The binder covers a surface of a Spirochaetales zinc/iron-chelating domain-containing protein where helices meet strands and a stretch of C-terminal loop. Nonpolar side chains lie among glutamates on the helices, while the strand and loop region presents tryptophan and arginine. The binder is an 86-residue helical miniprotein. All structures and outcomes described here are computational predictions, and none rests on a binding measurement.

Target sequence: MNSEPFYKDGLCFSCTRCSHCCKDEPGIVLLSEQELQDLAKETNLSVEEFTVTYCRWVEKEDGKEYLSLREKSNYDCIFWRSGGCVVYNARPVQCRTYPFWTHLLTDEQTWNKRAEECPGMNKGTVHTKEEIELQLNQYKNRDLICRTWRLQ

Starting binder sequence: QSARERRRRLREAFREELRREYGDEVDELMDLYDNLVFLVERYPGNEEGLRELFERIEERQGEQGVISPATLRRFFERALEQLRRQ

Co-folded model of the target and the binder:
């Protein structure tokens, strides 16, 4: 409790709509049920059509499979285009909370290394410690669609 | 436990059947199958709606050129039958 995070006085960030900030892992954007519904609405598709067109299943180390957006062959998000994300208004929590992710907030060196690739980091609006931690909680508390190949 | 193991074995047997007929396309077809399993479990009761969806997907795939419309049509009917067995 005595050590405060390096971001105790806040961090600057404003989104520049580049594809580099849309992924927790290369080519993987995990979805909750609400996010699936919101994306389907944004693209004017039924949930069924959106799922079969834009989604795939990813197995994580916990032995469960999670629903993810598909990626392009170069591992960019399937919704990235030269003008940015075409579903920006319906971005999943993963994308909306970038760059305030646990592994990027480990220490200042890690944060600044990512800032070399992301032009919106260390610029723009100040996000307070409290705002940053709220976004970390939103990310951690996602109700992700998952399943196993077992009866539960 | 046996029902879980049965489902896994049925999926793998289905994958082997598809590999014999469709070769290297089997991985993409199995991604589609896994999506269908989710949709039937989460949104049950609309086989006709799923059929209409597959028809629209066939039209899009034909434009992209990866898997032929005829292959997708045969796959979808086999996938629906496989799901009814589960």
């Amino acid at each position: 409790m005595n050590s405060e995070p390096f971001y105790k006085d806040g961090l600057c960030f404003s989104c520049t709509r580049c594809s580099h900030c849309c992924k927790d892992e290369p080519g993987i954007v995990l979805l909750s049920e609400q996010e699936l519904q919101d994306l389907a609405k944004e693209t004017n598709l039924s949930v069924e059509e959106f799922t079969v067109t834009y989604c795939r299943w990813v197995e994580k180390e916990d032995g469960k499979e999670y629903l993810s957006l598909r990626e392009k062959s170069n591992y960019d998000c399937i919704f990235w285009r030269s003008g940015g994300c075409v579903v920006y208004n319906a971005r999943p929590v993963q994308c909306r909370t970038y760059p305030f992710w646990t592994h990027l907030l480990t220490d200042e060196q890690t944060w600044n290394k990512r800032a070399e690739e992301c032009p919106g980091m260390n610029k723009g609006t100040v996000h307070t410690k409290e705002e940053i931690e709220l976004q970390l909680n939103q990310y951690k508390n996602r109700d992700l669609i998952c399943r196993t190949w077992r009866l539960q | 436990q046996s029902a879980r193991e049965r489902r896994r074995r049925l999926r793998e047997a289905f994958r082997e059947e598809l590999r014999r007929e469709y070769g290297d396309e089997v991985d993409e077809l199995m991604d589609l199958y896994d999506n269908l399993v989710f949709l039937v479990e989460r949104y049950p009761g609309n086989e006709e709606g799923l059929r209409e969806l597959f028809e629209r997907i066939e039209e899009r795939q034909g434009e992209q050129g990866v898997i032929s419309p005829a292959t997708l049509r045969r796959f979808f009917e086999r996938a629906l039958e496989q799901l009814r067995r589960q």

Initially, the binder's second helix lies across target Thr51, Trp57 and Arg147, its third meets target Glu48, Glu49 and Val52, and its first reaches target Trp149. Each mutant is compared with the parent sequence, meaning the best design at that point.

## Arg4→Tyr and Val37→Thr

Changing binder Arg4→Tyr and Val37→Thr leaves predicted affinity about level, and neither is kept. Before and after, position 4 in the first helix only grazes target Trp149, as position 37 in the second does target Arg147.

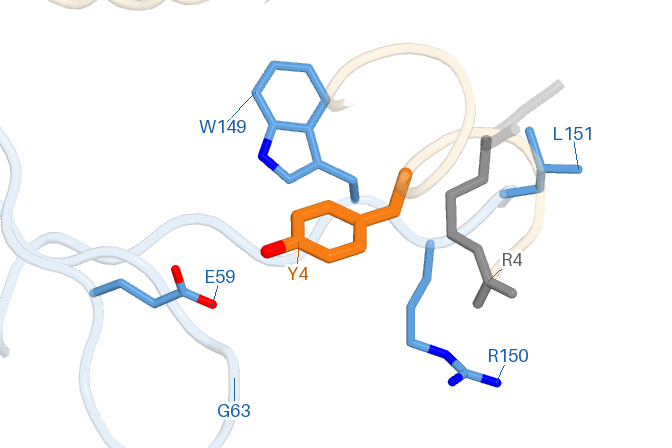
Arg4→Tyr, with the old side chain gray, the new one orange, and target residues including Trp149 and Arg150 blue. Throughout, dashed lines are the polar contacts of just the one model drawn; a bond that most other predictions lack is treated as absent in the text.

## Leu36→Tyr

The Leu36→Tyr mutant underperforms in silico and is set aside. Binder Leu36, in the second helix, has no persistent target contact, and the mutant cannot be placed reliably, so contacts do not explain the loss.

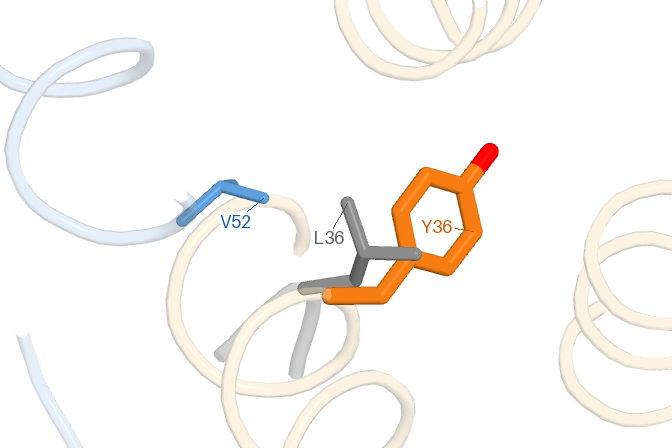
Leu36→Tyr, shown with target Val52.

## Asp34→Asn and Arg42→Leu

With Asp34→Asn and Arg42→Leu in the binder's second helix, predicted affinity falls, and the parent sequence stays. Asn34 still lies against target Trp57 and Trp149 and hydrogen-bonds to Glu65, but loses the salt bridge to Arg147. Leu42 gives up the bridge to target Glu33. The binder shifts, and its Tyr43 loses a hydrogen bond to that same glutamate. Lost charge pairing is a plausible cause, though neither change is isolated.

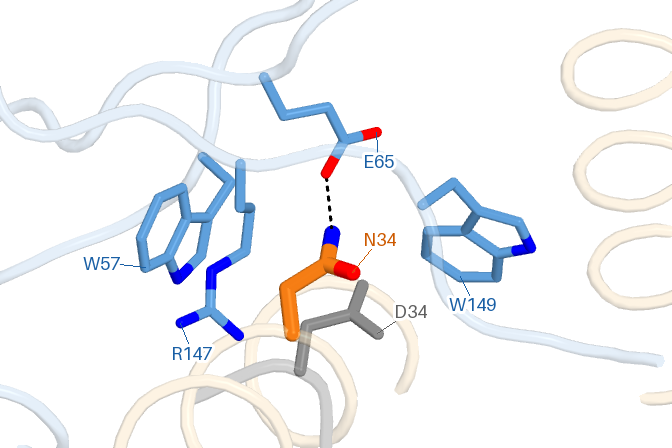
Asp34→Asn among target Trp57, Glu65, Arg147 and Trp149.

## Leu39→Phe and Leu53→Lys

Combining Leu39→Phe and Leu53→Lys gives a mutant predicted to bind far more weakly. In the parent sequence, which is retained, binder Leu39 rests on target Glu48 and Thr51, and binder Leu53 on target Glu48, Glu49 and Val52. The mutant has no dependable placement; extra bulk, a new charge, or both may spoil this packing.

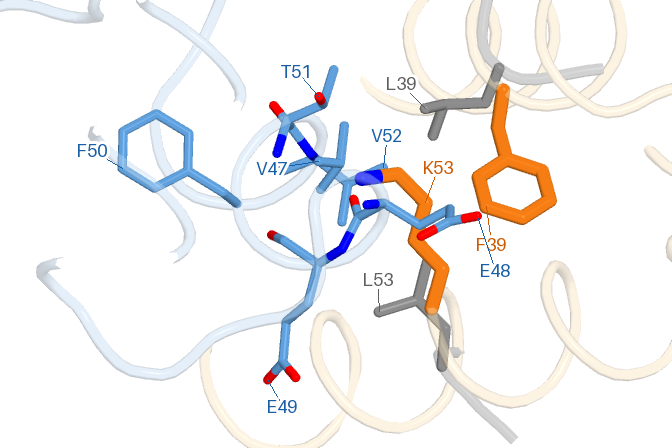
Leu39→Phe and Leu53→Lys overlaid on the parent pose, with target Glu48, Glu49, Thr51 and Val52.

## Leu39→Glu

Predicted affinity is much lower for Leu39→Glu, which is discarded. The bound arrangement is uncertain, but a carboxylate here would replace nonpolar packing against target Thr51 and Glu48 and probably repel the latter.

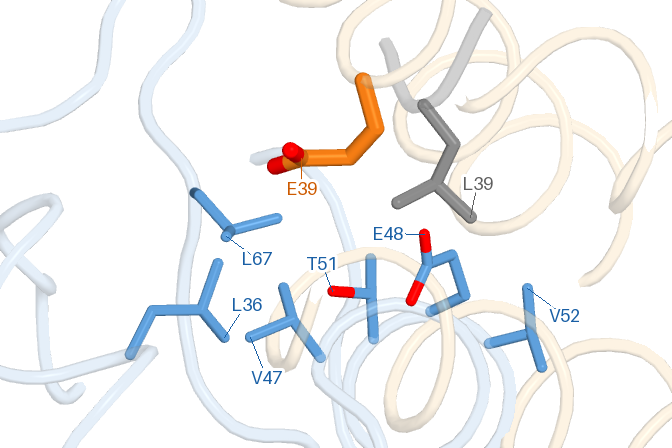
Leu39→Glu overlaid on the parent pose, near target Glu48 and Thr51.

## Arg4→Gln

The Arg4→Gln mutant is comparable by the score and is not adopted. Glutamine settles against target Trp149, which arginine only brushed, yet the closer contact brings no evident benefit.

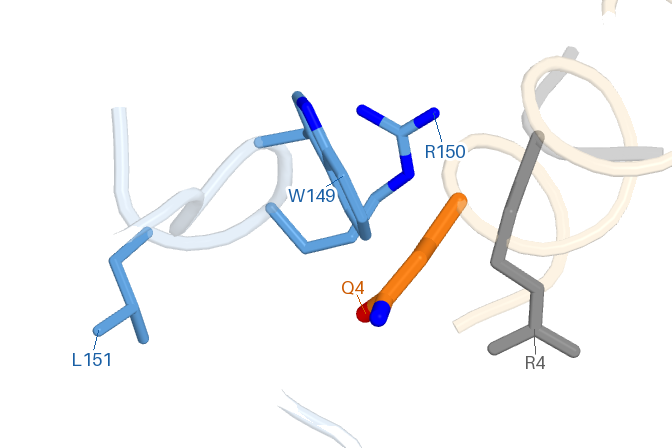
Arg4→Gln with target Trp149, Arg150 and Leu151.

## Leu36→Phe

Leu36→Phe is inferior by the score, so leucine remains. As with tyrosine, no reliable complex emerges. Since binder Leu36 lacks a lasting target contact, aromatic rings may instead disturb the binder's own helix packing.

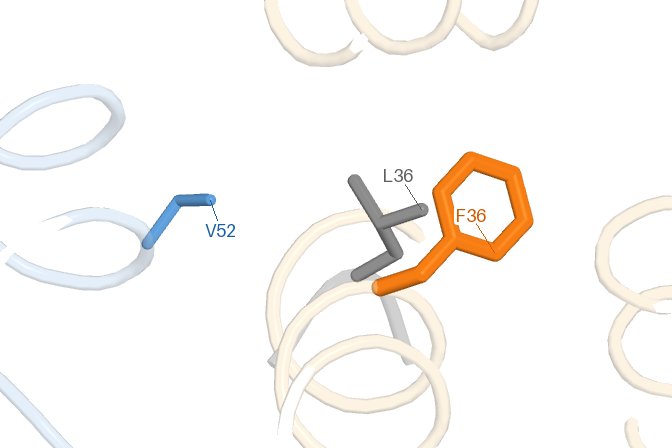
Leu36→Phe, shown with target Val52.

## Arg56→Tyr

Predicted affinity rises with Arg56→Tyr, and this mutant becomes the parent sequence. In the binder's third helix, arginine formed a salt bridge with target Glu49. Tyrosine instead lies against target Glu49 and Val52 and hydrogen-bonds to Thr53. A ring tipped with a hydroxyl seems to suit this partly nonpolar patch better than a flexible cation does.

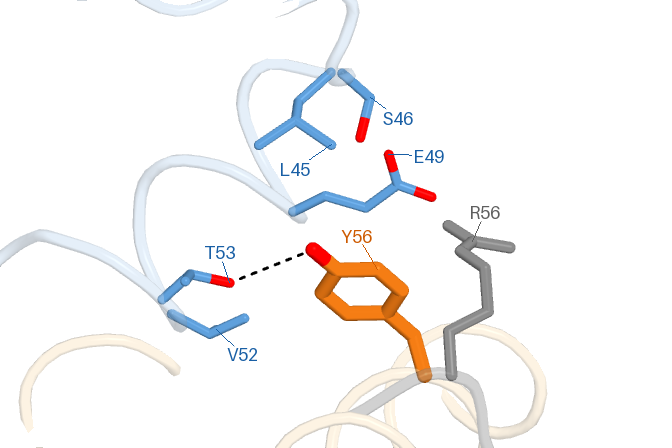
Arg56→Tyr beside target Glu49, Val52 and Thr53.

## Arg4→Glu

Arg4→Glu makes little difference in silico and is not carried forward. In the current parent sequence, binder Arg4 touches target Gly63 and Thr148 and hydrogen-bonds to the glycine's backbone. Glutamate merely skims target Thr148 and Trp149, suggesting that those arginine contacts are dispensable.

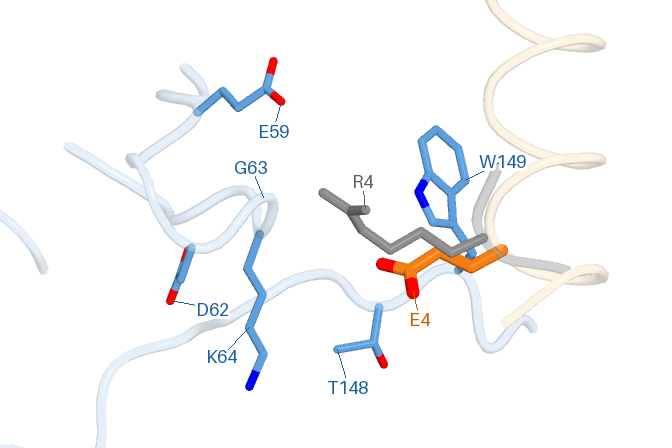
Arg4→Glu with target Gly63, Thr148 and Trp149.

## Val37→Ala and Tyr56→Arg

Together, Val37→Ala and Tyr56→Arg lower predicted affinity, and both are dropped. Binder position 37 stays in marginal contact with target Arg147. Arg56 recovers the bridge to target Glu49 but forfeits Val52 and Thr53, making the reversal of the earlier gain the likelier cause.

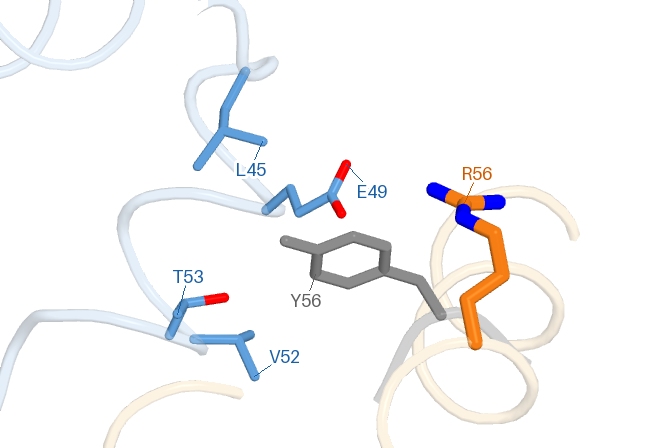
Tyr56→Arg beside target Glu49, Val52 and Thr53.

## Arg8→Met and Asp34→Glu

The mutant bearing Arg8→Met and Asp34→Glu outperforms the parent sequence in silico and replaces it. Binder position 8 trades a salt bridge with target Glu59 for packing against Trp149 and Arg150. Binder Glu34 preserves aspartate's bridge to target Arg147 and its backbone hydrogen bonds with Trp57 and Arg147, while binder Arg11 gains a bridge to target Glu65. Either methionine's nonpolar contact or the longer acid could be responsible.

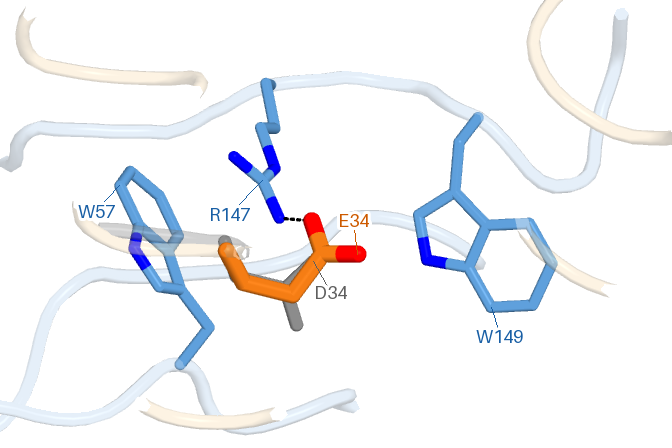
Asp34→Glu among target Trp57, Arg147 and Trp149.

## Arg4→Ala

Predicted affinity holds steady with Arg4→Ala, leaving the parent sequence unchanged. Arginine has no consistent target contact in this background. Alanine meets target Thr148 and binder Tyr43 picks up target Val47, without apparent advantage.

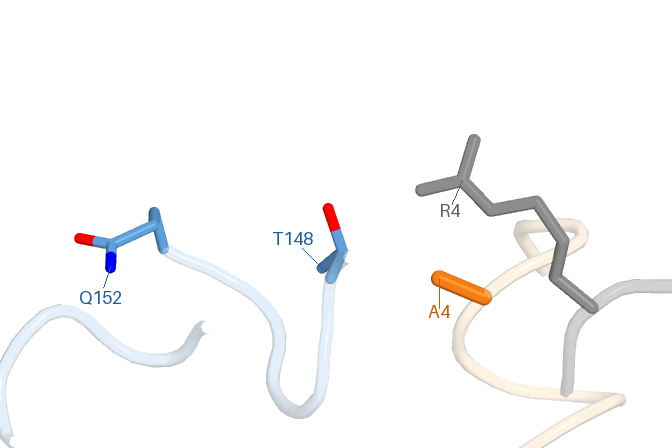
Arg4→Ala with target Thr148 and Gln152.

## Leu53→Tyr

With Leu53→Tyr, predicted affinity falls steeply, and leucine is retained. The mutant cannot be positioned with confidence. Leucine's fit against target Glu48, Glu49 and Val52 may leave no room for a longer, more polar side chain, a reading also compatible with the earlier lysine-containing mutant.

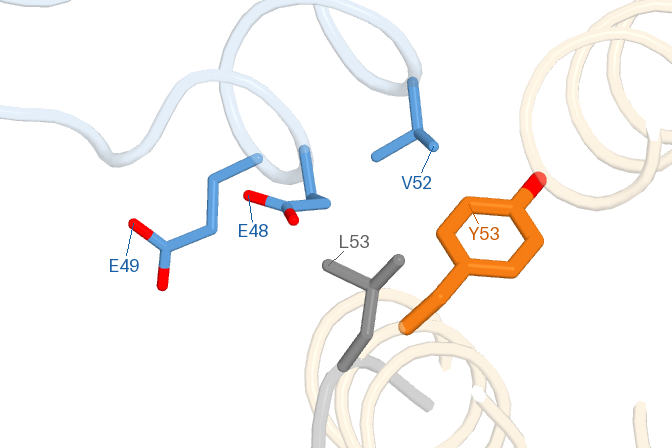
Leu53→Tyr overlaid on the parent pose, with target Glu48, Glu49 and Val52.

## Asn35→Leu

The Asn35→Leu mutant is predicted to bind more tightly and becomes the parent sequence. In the binder's second helix, asparagine hydrogen-bonded to target Trp57 and the backbone of Thr51 and Cys55. Leucine gives up these bonds and nestles against target Thr51 and Cys55. Binder Phe38 now reaches target Leu67, and binder Tyr43 hydrogen-bonds to target Glu33 and Gln37. Burying an amide means stripping away water, a cost that asparagine's bonds may not have repaid.

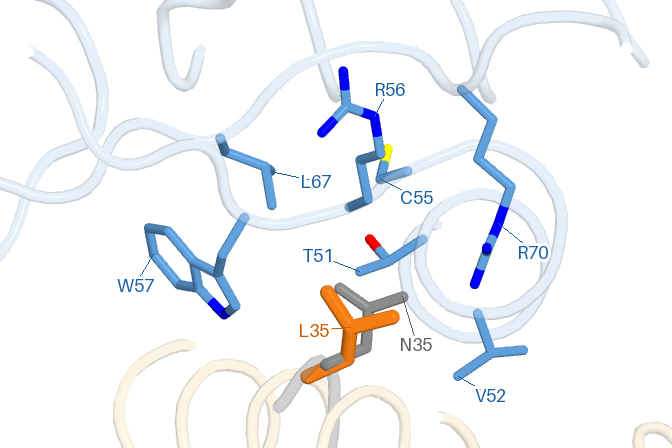
Asn35→Leu among target Thr51, Cys55, Trp57 and Leu67.

## Tyr56→Arg and Ile57→Leu

Pairing Tyr56→Arg with Ile57→Leu underperforms in silico, and neither change is kept. Binder Leu57 touches target Val52 as isoleucine did. Arg56 again pairs with target Glu49 at the expense of Val52 and Thr53, which probably explains the decline. New contacts from binder Arg4 to target Thr148 and Trp149 do not compensate.

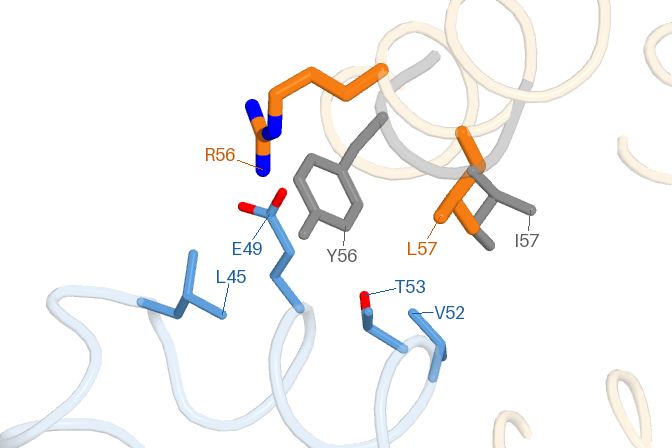
Tyr56→Arg and Ile57→Leu beside target Glu49, Val52 and Thr53.

## Glu34→Ser and Ile57→Met

Predicted affinity is lower with Glu34→Ser and Ile57→Met, so the parent sequence stands. Serine scarcely reaches target Trp57 and Arg147 and cannot form the salt bridge, whereas methionine maintains contact with target Val52. Binder Phe38 also loses target Leu67. The missing acid is a reasonable suspect, although methionine may contribute.

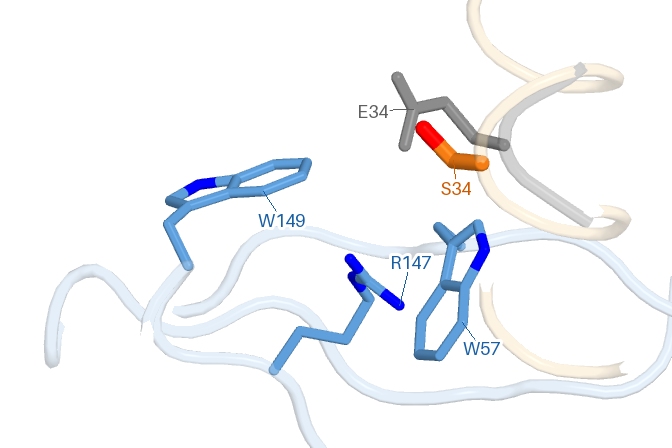
Glu34→Ser among target Trp57, Arg147 and Trp149.

## Leu39→Ile

Leu39→Ile roughly matches the parent sequence by the score and is not adopted. Isoleucine preserves the packing against target Glu48 and Thr51, consistent with its similar size and nonpolar character, though binder Tyr43 loses its hydrogen bond to target Gln37.

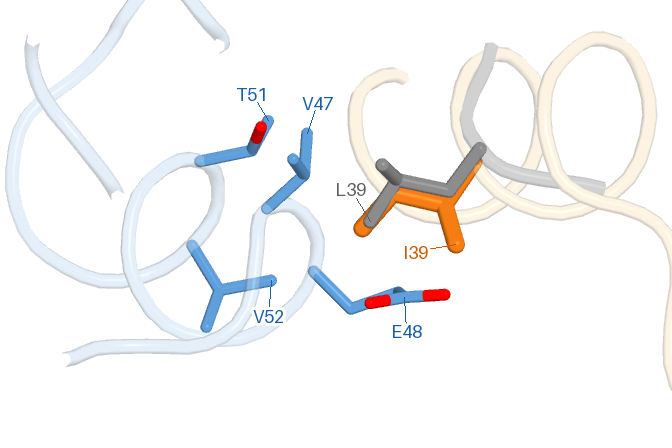
Leu39→Ile with target Val47, Glu48, Thr51 and Val52.

## The resulting design

The best design carries Arg8→Met, Asp34→Glu, Asn35→Leu and Arg56→Tyr. Its predicted affinity is far higher than that of the starting binder, and its interface is modelled with confidence.

Final binder sequence: QSARERRMRLREAFREELRREYGDEVDELMDLYELLVFLVERYPGNEEGLRELFEYIEERQGEQGVISPATLRRFFERALEQLRRQ

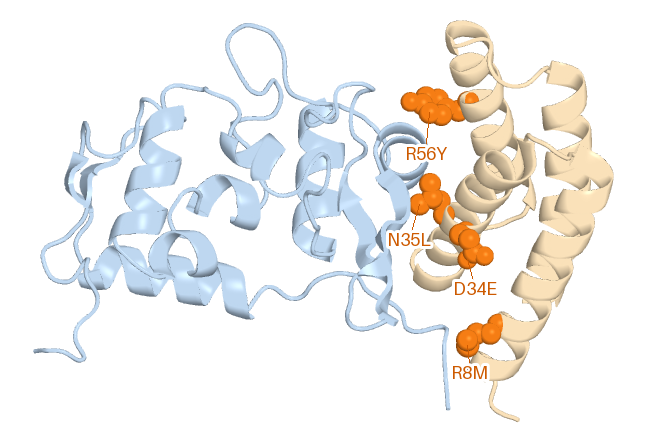
The final complex, with the target pale blue, the binder pale orange, and side chains that differ from the start as orange spheres.

The predictions favor a nonpolar center around target Thr51 and Val52, supplied by binder Leu35, Leu53 and either leucine or isoleucine at 39. Binder Phe38 and Ile57 join this packing, though neither is tested alone. Tyrosine is preferred to arginine at binder position 56, where it both covers target Val52 and hydrogen-bonds to Thr53.

Around that center, the favored design pairs an acid at binder position 34 with target Arg147, binder Arg42 with target Glu33, and binder Met8 with target Trp149, although the evidence for each comes from combined changes. Binder position 4 tolerates every replacement tried. The predictions argue against aromatic rings at binder position 36, glutamate at 39, tyrosine at 53, and phenylalanine at 39 together with lysine at 53.